# Worked Problems in Binder Design: An Antibody Fv Against a DUF3253 Protein

The target is a DUF3253 domain-containing protein from Paracoccus. The binder is an antibody Fv, a heavy-chain and a light-chain variable domain, each numbered sequentially from its first residue. All structures and outcomes here are computed predictions, not laboratory findings.

Target sequence: MPALLEDPARCRHAQPSRHLRALRRGPGVNDDDLRGAILARVAGLRAGTSLCPSQVARDLAEDWRPLMTPLRRVALEMAGQGRIAVTQKGRPAGPDPRGPIRLGRV

Starting design: VH: QVQLVQSGAEVKKPGSSVKVSCKASGGNFSTDFISWVRQAPGQGLEWMGRIIPLIGRTNYAQKFQGRVTITADKSTSTAYMELSSLRSEDTAVYYCARIGNITPDDDDDEAHNVWGQGTAVTVSS VL: DIQMTQSPSSLSASVGDRVTITCRASQSISDFLSWYQQKPGKAPKLLIYAASNLMSGVPSRFSGSGSGTDFTLTITSLQPEDFATYYCQQSFSISWTFGQGTKVEIK

Backbone model:
Amino acid sequence: MPALLEDPARCRHAQPSRHLRALRRGPGVNDDDLRGAILARVAGLRAGTSLCPSQVARDLAEDWRPLMTPLRRVALEMAGQGRIAVTQKGRPAGPDPRGPIRLGRV
Amino acid sequence: QVQLVQSGAEVKKPGSSVKVSCKASGGNFSTDFISWVRQAPGQGLEWMGRIIPLIGRTNYAQKFQGRVTITADKSTSTAYMELSSLRSEDTAVYYCARIGNITPDDDDDEAHNVWGQGTAVTVSS
Amino acid sequence: DIQMTQSPSSLSASVGDRVTITCRASQSISDFLSWYQQKPGKAPKLLIYAASNLMSGVPSRFSGSGSGTDFTLTITSLQPEDFATYYCQQSFSISWTFGQGTKVEIK
Repeated sequence: MPALLEDPARCRHAQPSRHLRALRRGPGVNDDDLRGAILARVAGLRAGTSLCPSQVARDLAEDWRPLMTPLRRVALEMAGQGRIAVTQKGRPAGPDPRGPIRLGRV
Repeated sequence: QVQLVQSGAEVKKPGSSVKVSCKASGGNFSTDFISWVRQAPGQGLEWMGRIIPLIGRTNYAQKFQGRVTITADKSTSTAYMELSSLRSEDTAVYYCARIGNITPDDDDDEAHNVWGQGTAVTVSS
Repeated sequence: DIQMTQSPSSLSASVGDRVTITCRASQSISDFLSWYQQKPGKAPKLLIYAASNLMSGVPSRFSGSGSGTDFTLTITSLQPEDFATYYCQQSFSISWTFGQGTKVEIK
């Protein structure tokens, strides 16, 4: 069961090229939308549980993959402010983590 | 003990609009998504759309694009669904619900399933 | 929108029977699939989320399986309170959809 929670395919960020991202115009999702969507999902979690950032992106857009990079940035900022927890493999993430992250309640 | 209470039954003429309210109590209105689902007599469930009350963003089913408007008032913990240009086939029970925000996280047993009591809307001449 | 197709549309069964209901998605939805039970005059009740996880308080005779496009709800040893209509629902897309429903009737 723990392996399913950390399935790389479900939690890996899609990494559109910088060029591709510059050409694509999303549905107008700004940083305030990202913060609010993160808070909505995280507020519903039980203590000690977590969710994949891609779920938040999927909440906001059909073409969600371009949202993953700004979403990660916003989530890490919010974690630095103590508003949410960001973890990797069940442990608190550092300020500049590499690899998949999970979002949780403080 | 979250509860969703909807406005009462309505009888409408074709071409008019209906606005159904959904007041949340006993919980935190802004921490989840509010969906609207309808069910015509003897038929299945049909998802119409949803709102994220915290930020006001909506998503609508393609079938209802252009006719449905979903809103939320955080200060009164109330969501609204307005359906315009009504036709007889819009006769249905309309539900609001906190549903379907289930992550594939096996530690998450807090999947939400709270439904309003339903609002019967009859469209007839 | 992602189309969800249930089979069968209805079935007749006796108390104690094993009942299997299938749900097929028009494209992969991973395991973002829920099963609901609805009795006449009542709002639907969530039984299973993420394809296979039982909601708290749901009897263990209910189980769900599947991933991708093909999903199954199984009821072992059907009980009188299980005669109802069952719906699958995908939450993979931002436009959610329900299957058309499967009515389980007493034989």

In the modelled complex, heavy-chain CDR-H1 and CDR-H2 sit on target helices. Phe33 packs against target Asp59, Leu54 and Ile55 against Gly36, and Arg57 forms a salt bridge with Asp33. In CDR-H3, Asp105 pairs with target Arg102 and Glu110 with Arg46. Light-chain CDR-L3 covers target Arg58 to Glu62, while Asp31 in CDR-L1 pairs with Arg10.

Each step alters the template, meaning the best design so far. A change is carried forward only if the new design is predicted to be better.

## Step 1

Problem: Is heavy-chain Asn101Trp, in CDR-H3, likely to strengthen binding?

Solution: No, it probably weakens it, and by a large margin. The template stays as it is. Asn101 uses its backbone to hydrogen-bond target Arg41. With Trp101 the model finds no placement it trusts, so the new contacts cannot be read. Perhaps the much larger side chain disturbs a loop whose contact here does not rely on a side chain at all.

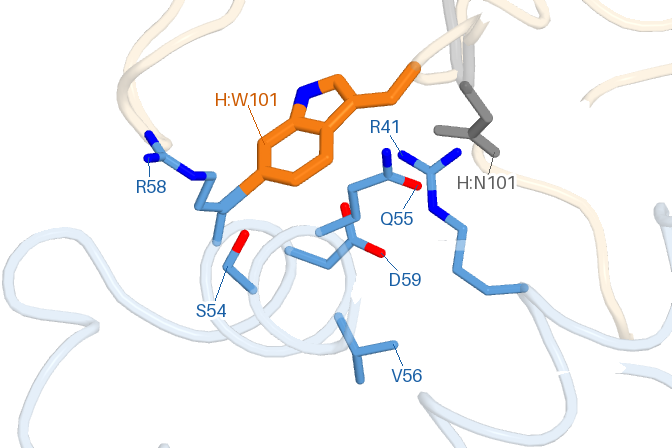
Heavy-chain Asn101Trp, with the old side chain in gray, the new one in orange and target residues, including Arg41, Gln55 and Asp59, in blue. Throughout, dashed lines are the polar contacts of just the one model drawn; the description keeps to bonds found in a majority of the models.

## Step 2

Problem: I'm worried that heavy-chain Arg57Gly, in CDR-H2, might wreck binding. Should I be?

Solution: Yes, binding is predicted to worsen greatly, and the template is kept. Arg57 packs on target Asp33 and forms a salt bridge with it. The model gives no reliable position for Gly57. Glycine has no side chain to offer, so the likely cost is the positive charge that answers Asp33.

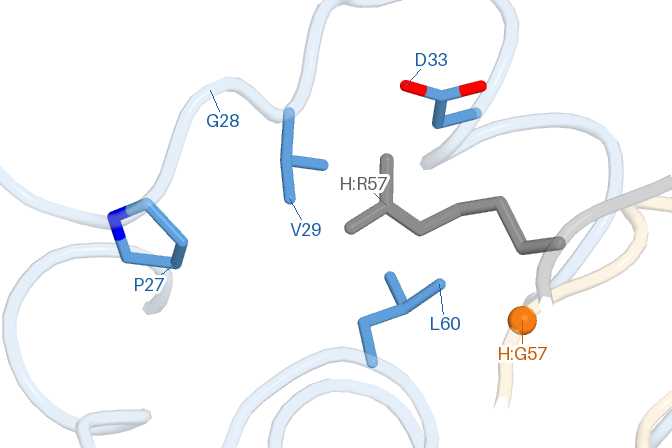
Heavy-chain Arg57Gly near target Asp33, Gly28 and Leu60.

## Step 3

Problem: Would the heavy-chain Ile52Val variant, changed in CDR-H2, be a stronger or a weaker candidate for binding the target?

Solution: Weaker, it seems, and far weaker, so the template does not move. Ile52 only grazes target Ala40 and Asp59, and the variant's own pose is too uncertain to interpret. Valine is slightly smaller and equally nonpolar. Such light contacts do not explain so large a predicted loss.

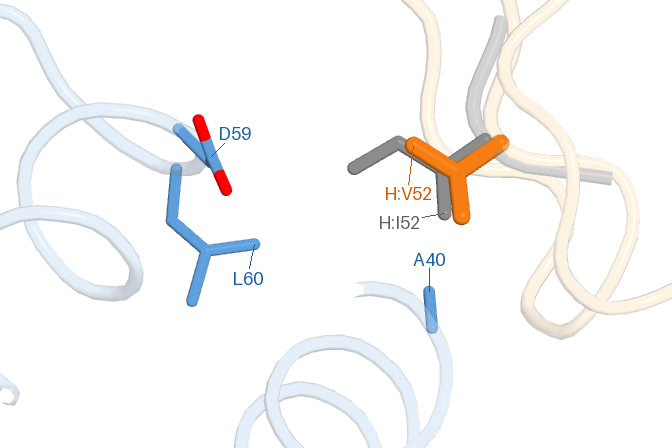
Heavy-chain Ile52Val, the variant laid onto the earlier design's pose, with target Ala40, Asp59 and Leu60.

## Step 4

Problem: Is heavy-chain Ile55Val, also in CDR-H2, likely to strengthen binding?

Solution: No, the prediction is a much weaker binder, and the template stands. Ile55 packs on target Asp33 and Gly36. No dependable arrangement emerges for Val55. The shorter side chain may fill this spot less well, though that is an inference from size alone.

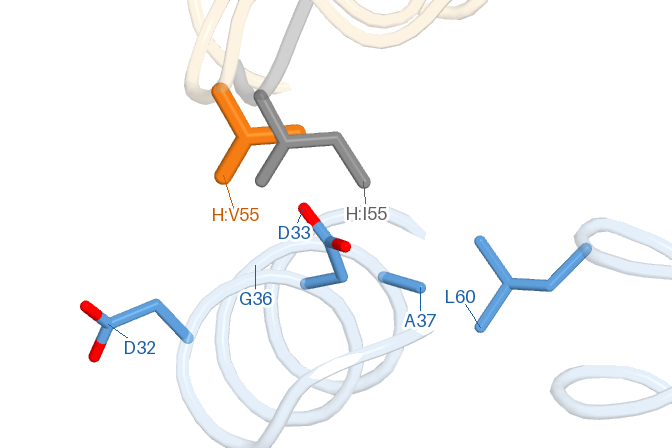
Heavy-chain Ile55Val beside target Asp33, Gly36 and Ala37.

## Step 5

Problem: Should I worry that heavy-chain Phe33Lys, in CDR-H1, might wreck binding?

Solution: Yes, a large loss of binding is predicted, and the change is dropped. Phe33 packs on target Asp59. The model cannot place Lys33 with confidence. A lysine might be expected to welcome an acidic neighbor, so the likelier problem is the loss of the broad aromatic ring.

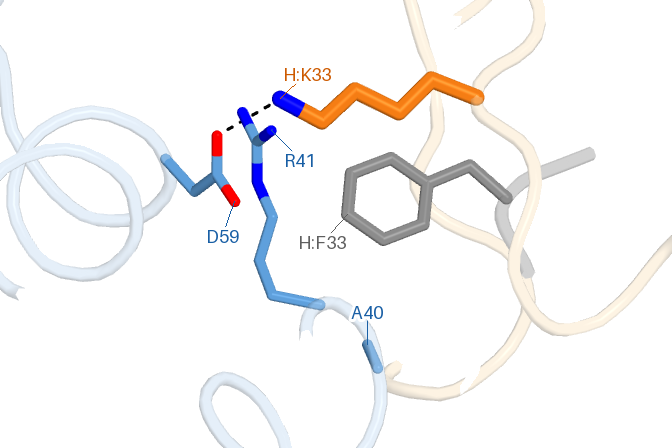
Heavy-chain Phe33Lys near target Ala40, Arg41 and Asp59.

## Step 6

Problem: Two heavy-chain changes come together, Ser30Thr in CDR-H1 and Leu54Val in CDR-H2. Would this variant be a stronger or a weaker candidate?

Solution: Weaker, by the model's estimate, so neither change is kept. Ser30 has no steady contact with the target, whereas Leu54 packs on target Gly36. Neither new residue is placed reliably. The smaller valine may cover the helix less well, but the pair was tested only together, so the blame cannot be assigned.

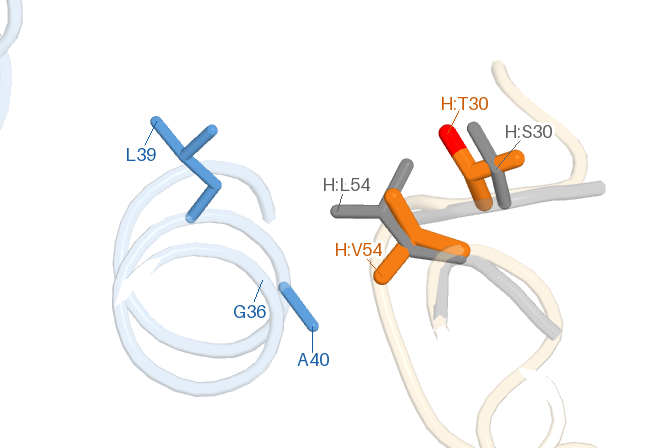
Heavy-chain Leu54Val and Ser30Thr, with target Gly36, Leu39 and Ala40.

## Step 7

Problem: Is heavy-chain Ile52Asn, in CDR-H2, likely to strengthen binding?

Solution: No, it probably weakens it severely, and the template is unchanged. As in step 3, Ile52 makes only light contact with target Ala40 and Asp59, and the replacement has no trustworthy pose. Asparagine is polar where valine is not, yet both are predicted to fail badly. The position seems to need isoleucine itself, for reasons the contacts do not show.

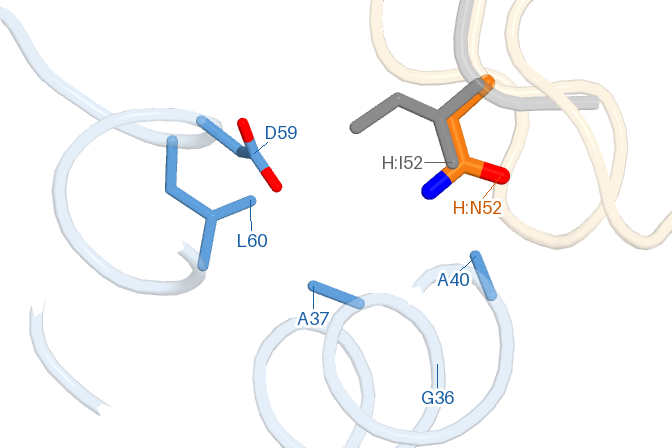
Heavy-chain Ile52Asn, the variant laid onto the earlier design's pose, near target Ala40, Asp59 and Leu60.

## Step 8

Problem: I'm worried that heavy-chain Arg57Glu, in CDR-H2, might wreck binding. Should I be?

Solution: Yes, binding is expected to be far worse, and the template remains. Arg57 pairs with target Asp33. Glu57 cannot be placed with confidence, but its charge is plainly the wrong one, since it would set negative against negative. With the glycine result, this suggests that the positive charge matters.

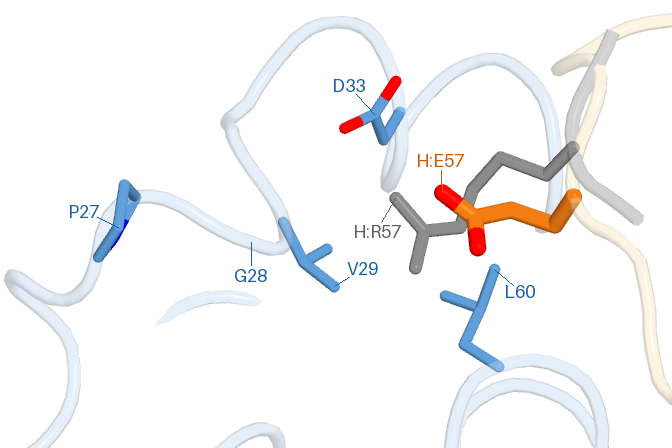
Heavy-chain Arg57Glu near target Asp33, Gly28 and Leu60.

## Step 9

Problem: Would the heavy-chain Thr31Ile variant, changed in CDR-H1, be a stronger or a weaker candidate for binding the target?

Solution: Weaker, it seems, and the template is retained. Thr31 packs on target Ala43. Isoleucine is bulkier and lacks threonine's hydroxyl, and its position in the complex is left unresolved. Extra bulk beside a small alanine is one possible difficulty, but the contacts do not settle it.

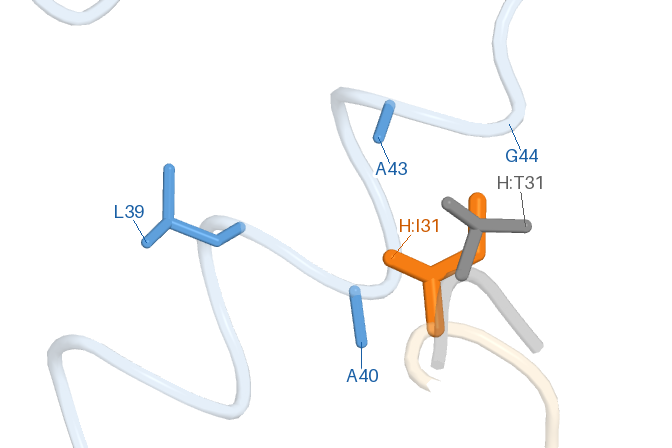
Heavy-chain Thr31Ile near target Ala40, Ala43 and Gly44.

## Step 10

Problem: Is light-chain Phe92Tyr, in CDR-L3, likely to strengthen binding?

Solution: Yes, likely, and Tyr92 joins the template. The contacts do not clearly say why. Phe92 packs on target Arg58, while Tyr92 touches it only lightly. Elsewhere, heavy-chain Phe33 gains packing on target Ala40. Tyrosine keeps the aromatic ring and adds a polar hydroxyl, which may be better tolerated beside a charged arginine.

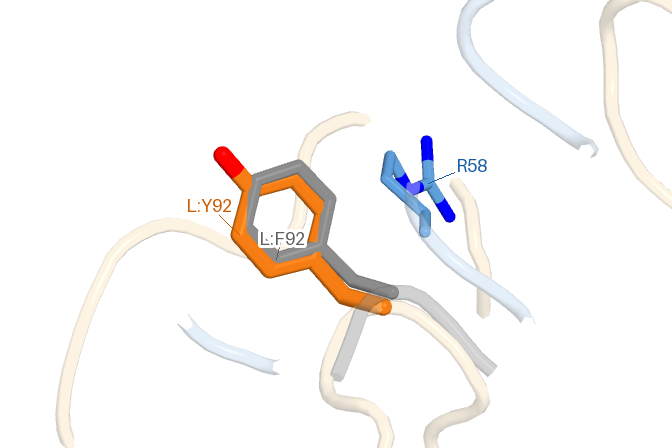
Light-chain Phe92Tyr beside target Arg58.

## Step 11

Problem: Should I worry that heavy-chain Thr103Asp, in CDR-H3, might wreck binding?

Solution: Yes, a large drop in binding is predicted, so Thr103 stays in the template. It lies lightly against target Arg41 and Gln55, and the model offers no firm pose for Asp103. A negative charge near Arg41 might have looked helpful, so simple charge matching does not account for this result.

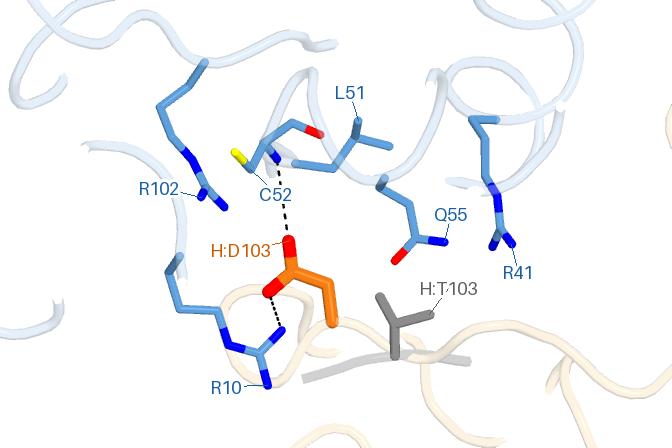
Heavy-chain Thr103Asp near target Arg41, Gln55 and Arg102.

## Step 12

Problem: Heavy-chain Asp108Gly in CDR-H3 is paired with light-chain Ser93Asp in CDR-L3. Would the variant be a stronger or a weaker candidate?

Solution: Weaker, according to the prediction, and both changes are discarded. Asp108 packs on target Leu45, but Gly108 has no steady contact. Ser93 hydrogen-bonds target Glu62, whereas Asp93 places a second negative charge close to it. Light-chain Ile94 also loses its backbone hydrogen bond to Glu62. A new salt bridge from heavy-chain Asp109 to target Arg46 does not rescue the design. Charge repulsion at Glu62 is a plausible cause, but the two effects are not separated.

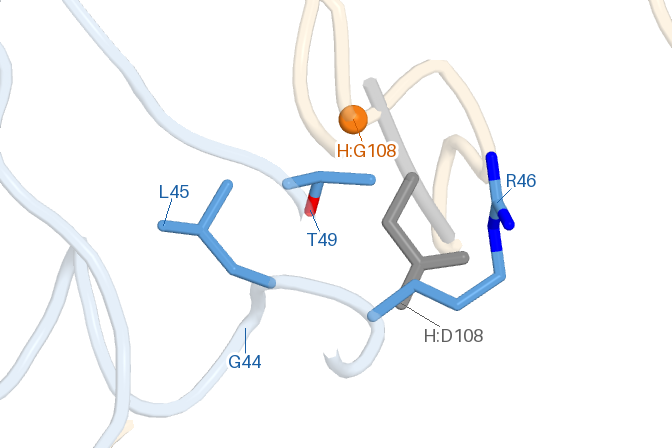
Heavy-chain Asp108Gly near target Leu45, Arg46 and Thr49.

## Step 13

Problem: Is heavy-chain Asn59Met, in CDR-H2, likely to strengthen binding?

Solution: No, it probably weakens it, and the template holds. Asn59 lightly touches target Asp59 and Leu60, while Met59 keeps only a light touch on Leu60. Nearby, Phe33 loses its packing on target Ala40 and Ile55 its packing on Asp33. A nonpolar side chain may suit the acidic Asp59 less well than a polar one.

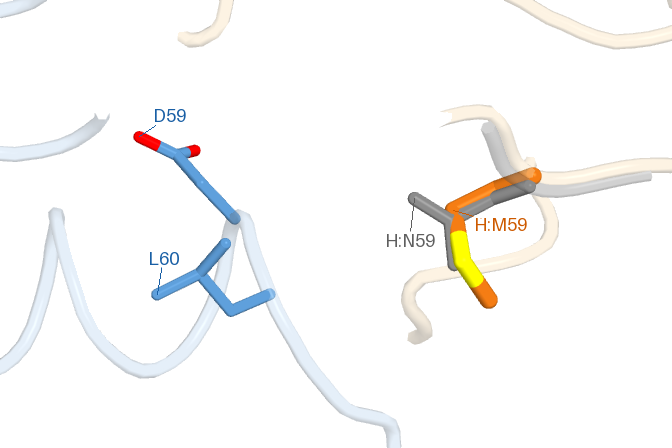
Heavy-chain Asn59Met beside target Asp59 and Leu60.

## Step 14

Problem: I'm worried that two heavy-chain changes, Phe33Leu in CDR-H1 and Asp105Asn in CDR-H3, might wreck binding. Should I be?

Solution: Yes, the pair is predicted to be far worse, and the template keeps both original residues. Phe33 packs on target Ala40 and Asp59. Asp105 packs on target Arg10 and hydrogen-bonds Arg102 through its backbone. Neither replacement is confidently placed. Losing an aromatic ring and a negative charge near arginines could each hurt, and this test cannot say which matters more.

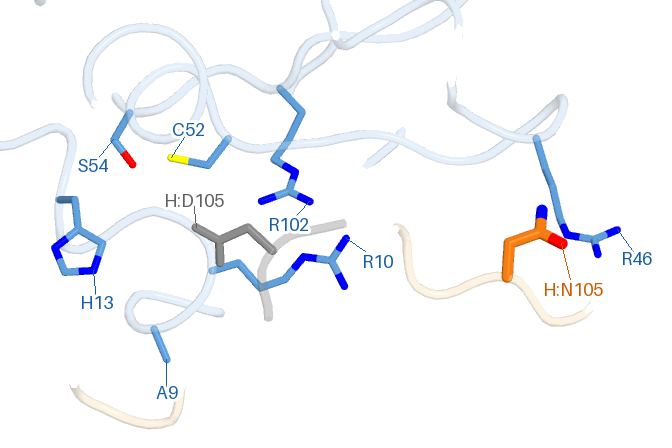
Heavy-chain Asp105Asn, the variant laid onto the earlier design's pose, with target Arg10, His13 and Arg102.

## Step 15

Problem: Would the heavy-chain Leu54Glu variant, changed in CDR-H2, be a stronger or a weaker candidate for binding the target?

Solution: Weaker, it seems, so Leu54 remains in the template. Leu54 packs on target Gly36 and Leu39. Glu54 keeps Gly36 but loses Leu39, and heavy-chain Thr31 loses its packing on Ala40. A charged side chain is probably a poor match for this largely nonpolar surface.

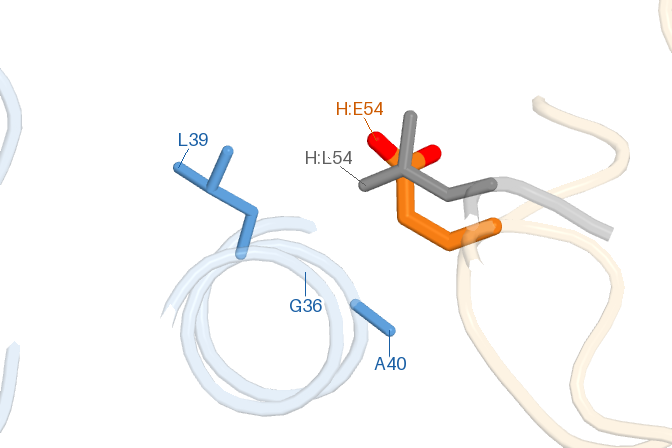
Heavy-chain Leu54Glu near target Gly36, Leu39 and Ala40.

## Step 16

Problem: Heavy-chain Asp108Asn in CDR-H3 is combined with light-chain Ser30Asp in CDR-L1. Is the pair likely to strengthen binding?

Solution: Yes, likely, and both changes enter the template. Asn108 still packs on target Leu45, as Asp108 does. Ser30 has no steady contact, but Asp30 packs on target His13. Heavy-chain Asp105 also gains packing on Cys11 and His13 and a hydrogen bond to the backbone of His13. The new contacts around His13 may help, though the test does not divide the credit.

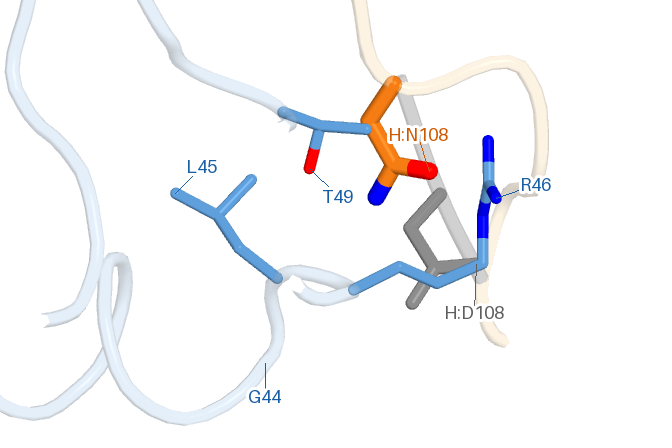
Heavy-chain Asp108Asn near target Leu45, Arg46 and Thr49.

## Step 17

Problem: Should I worry that light-chain Ser93Lys, in CDR-L3, might wreck binding?

Solution: No, it is predicted to enhance it, and Lys93 is carried forward in the template. Ser93 hydrogen-bonds target Glu62; Lys93 packs on it instead, and light-chain Ser95 gains hydrogen bonds to the same residue. There are losses on the heavy chain: Ile55 from Asp33, Asn108 from Leu45, and the Glu110 salt bridge with Arg46. Opposite charges at Glu62 probably help to outweigh them.

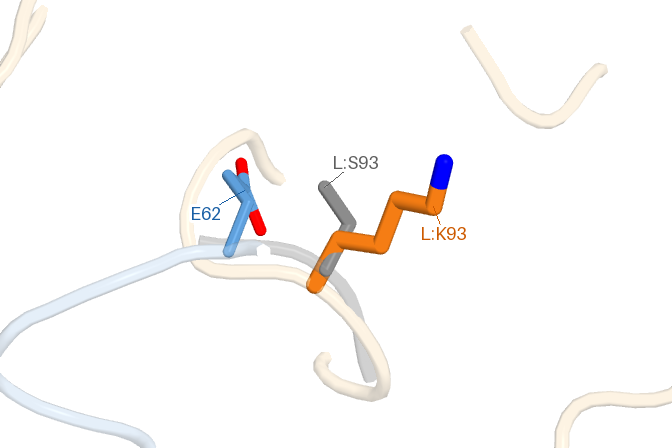
Light-chain Ser93Lys beside target Glu62.

## Step 18

Problem: Two heavy-chain CDR-H2 changes, Leu54Phe and Arg57Met, arrive together. Would this variant be a stronger or a weaker candidate?

Solution: Weaker, and by a wide margin in the prediction, so the template is left alone. Phe54 still packs on target Gly36 but exchanges Ala40 for Leu39. Arg57 has a salt bridge with Asp33 and side-chain hydrogen bonds to the backbones of Gly28 and Leu60; Met57 only packs on Leu60. The lost charge is a likely cause, though the phenylalanine may contribute.

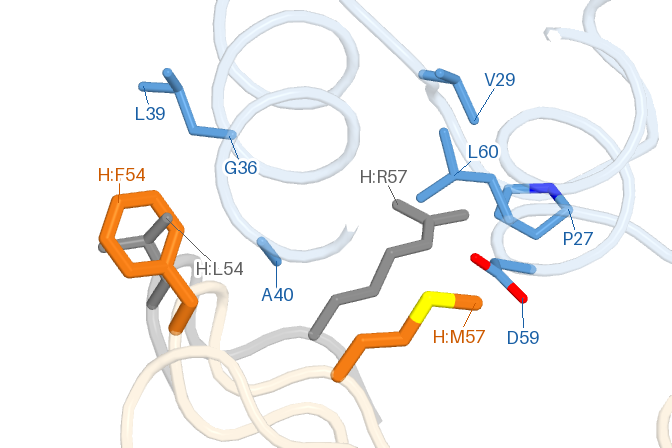
Heavy-chain Leu54Phe and Arg57Met, with target Gly36, Leu39, Ala40 and Leu60.

## The final design

The overall best is the template after step 17. It carries light-chain Phe92Tyr, Ser30Asp and Ser93Lys and heavy-chain Asp108Asn. It is predicted to be far better than the starting design, with moderate confidence in its interface.

Final design: VH: QVQLVQSGAEVKKPGSSVKVSCKASGGNFSTDFISWVRQAPGQGLEWMGRIIPLIGRTNYAQKFQGRVTITADKSTSTAYMELSSLRSEDTAVYYCARIGNITPDDDNDEAHNVWGQGTAVTVSS VL: DIQMTQSPSSLSASVGDRVTITCRASQSIDDFLSWYQQKPGKAPKLLIYAASNLMSGVPSRFSGSGSGTDFTLTITSLQPEDFATYYCQQSYKISWTFGQGTKVEIK

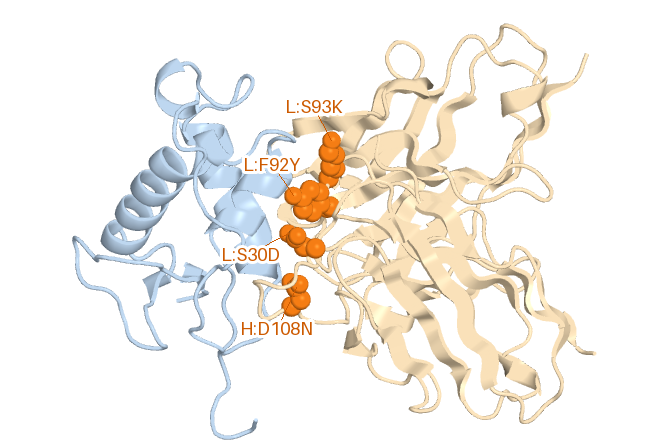
The whole final complex, with the target in pale blue, the binder in pale orange and the side chains that differ from the start as orange spheres.

## What this target wants from a binder

The predictions favor a positive charge at heavy-chain 57, facing target Asp33: glycine and glutamate both fail there, as does methionine when paired with another change. They favor an aromatic ring at heavy-chain 33, against Ala40 and Asp59, though leucine was tested only in a pair.

Along the target helix, keep leucine at heavy-chain 54 and isoleucine at 55. Glutamate at 54 is disfavored on its own; valine and phenylalanine there were tried only in pairs. Keep isoleucine at 52 too, although its contacts do not explain its importance. Threonine at 31 and 103, and asparagine at 59 and 101, are also best left alone.

On the light chain, target Glu62 favors lysine at 93. Aspartate there appears unwise, though it was tested alongside another change. Tyrosine suits position 92. Aspartate at light-chain 30 and asparagine at heavy-chain 108 are favored as a pair, with their separate merits unknown. Aspartate at heavy-chain 105 is worth keeping near the target's Arg12 and His13, with the same caution about paired evidence.

Above all, avoid placing negative charge against Asp33 or Glu62, and avoid assuming that a conservative swap is safe: in these predictions, even isoleucine to valine costs a great deal.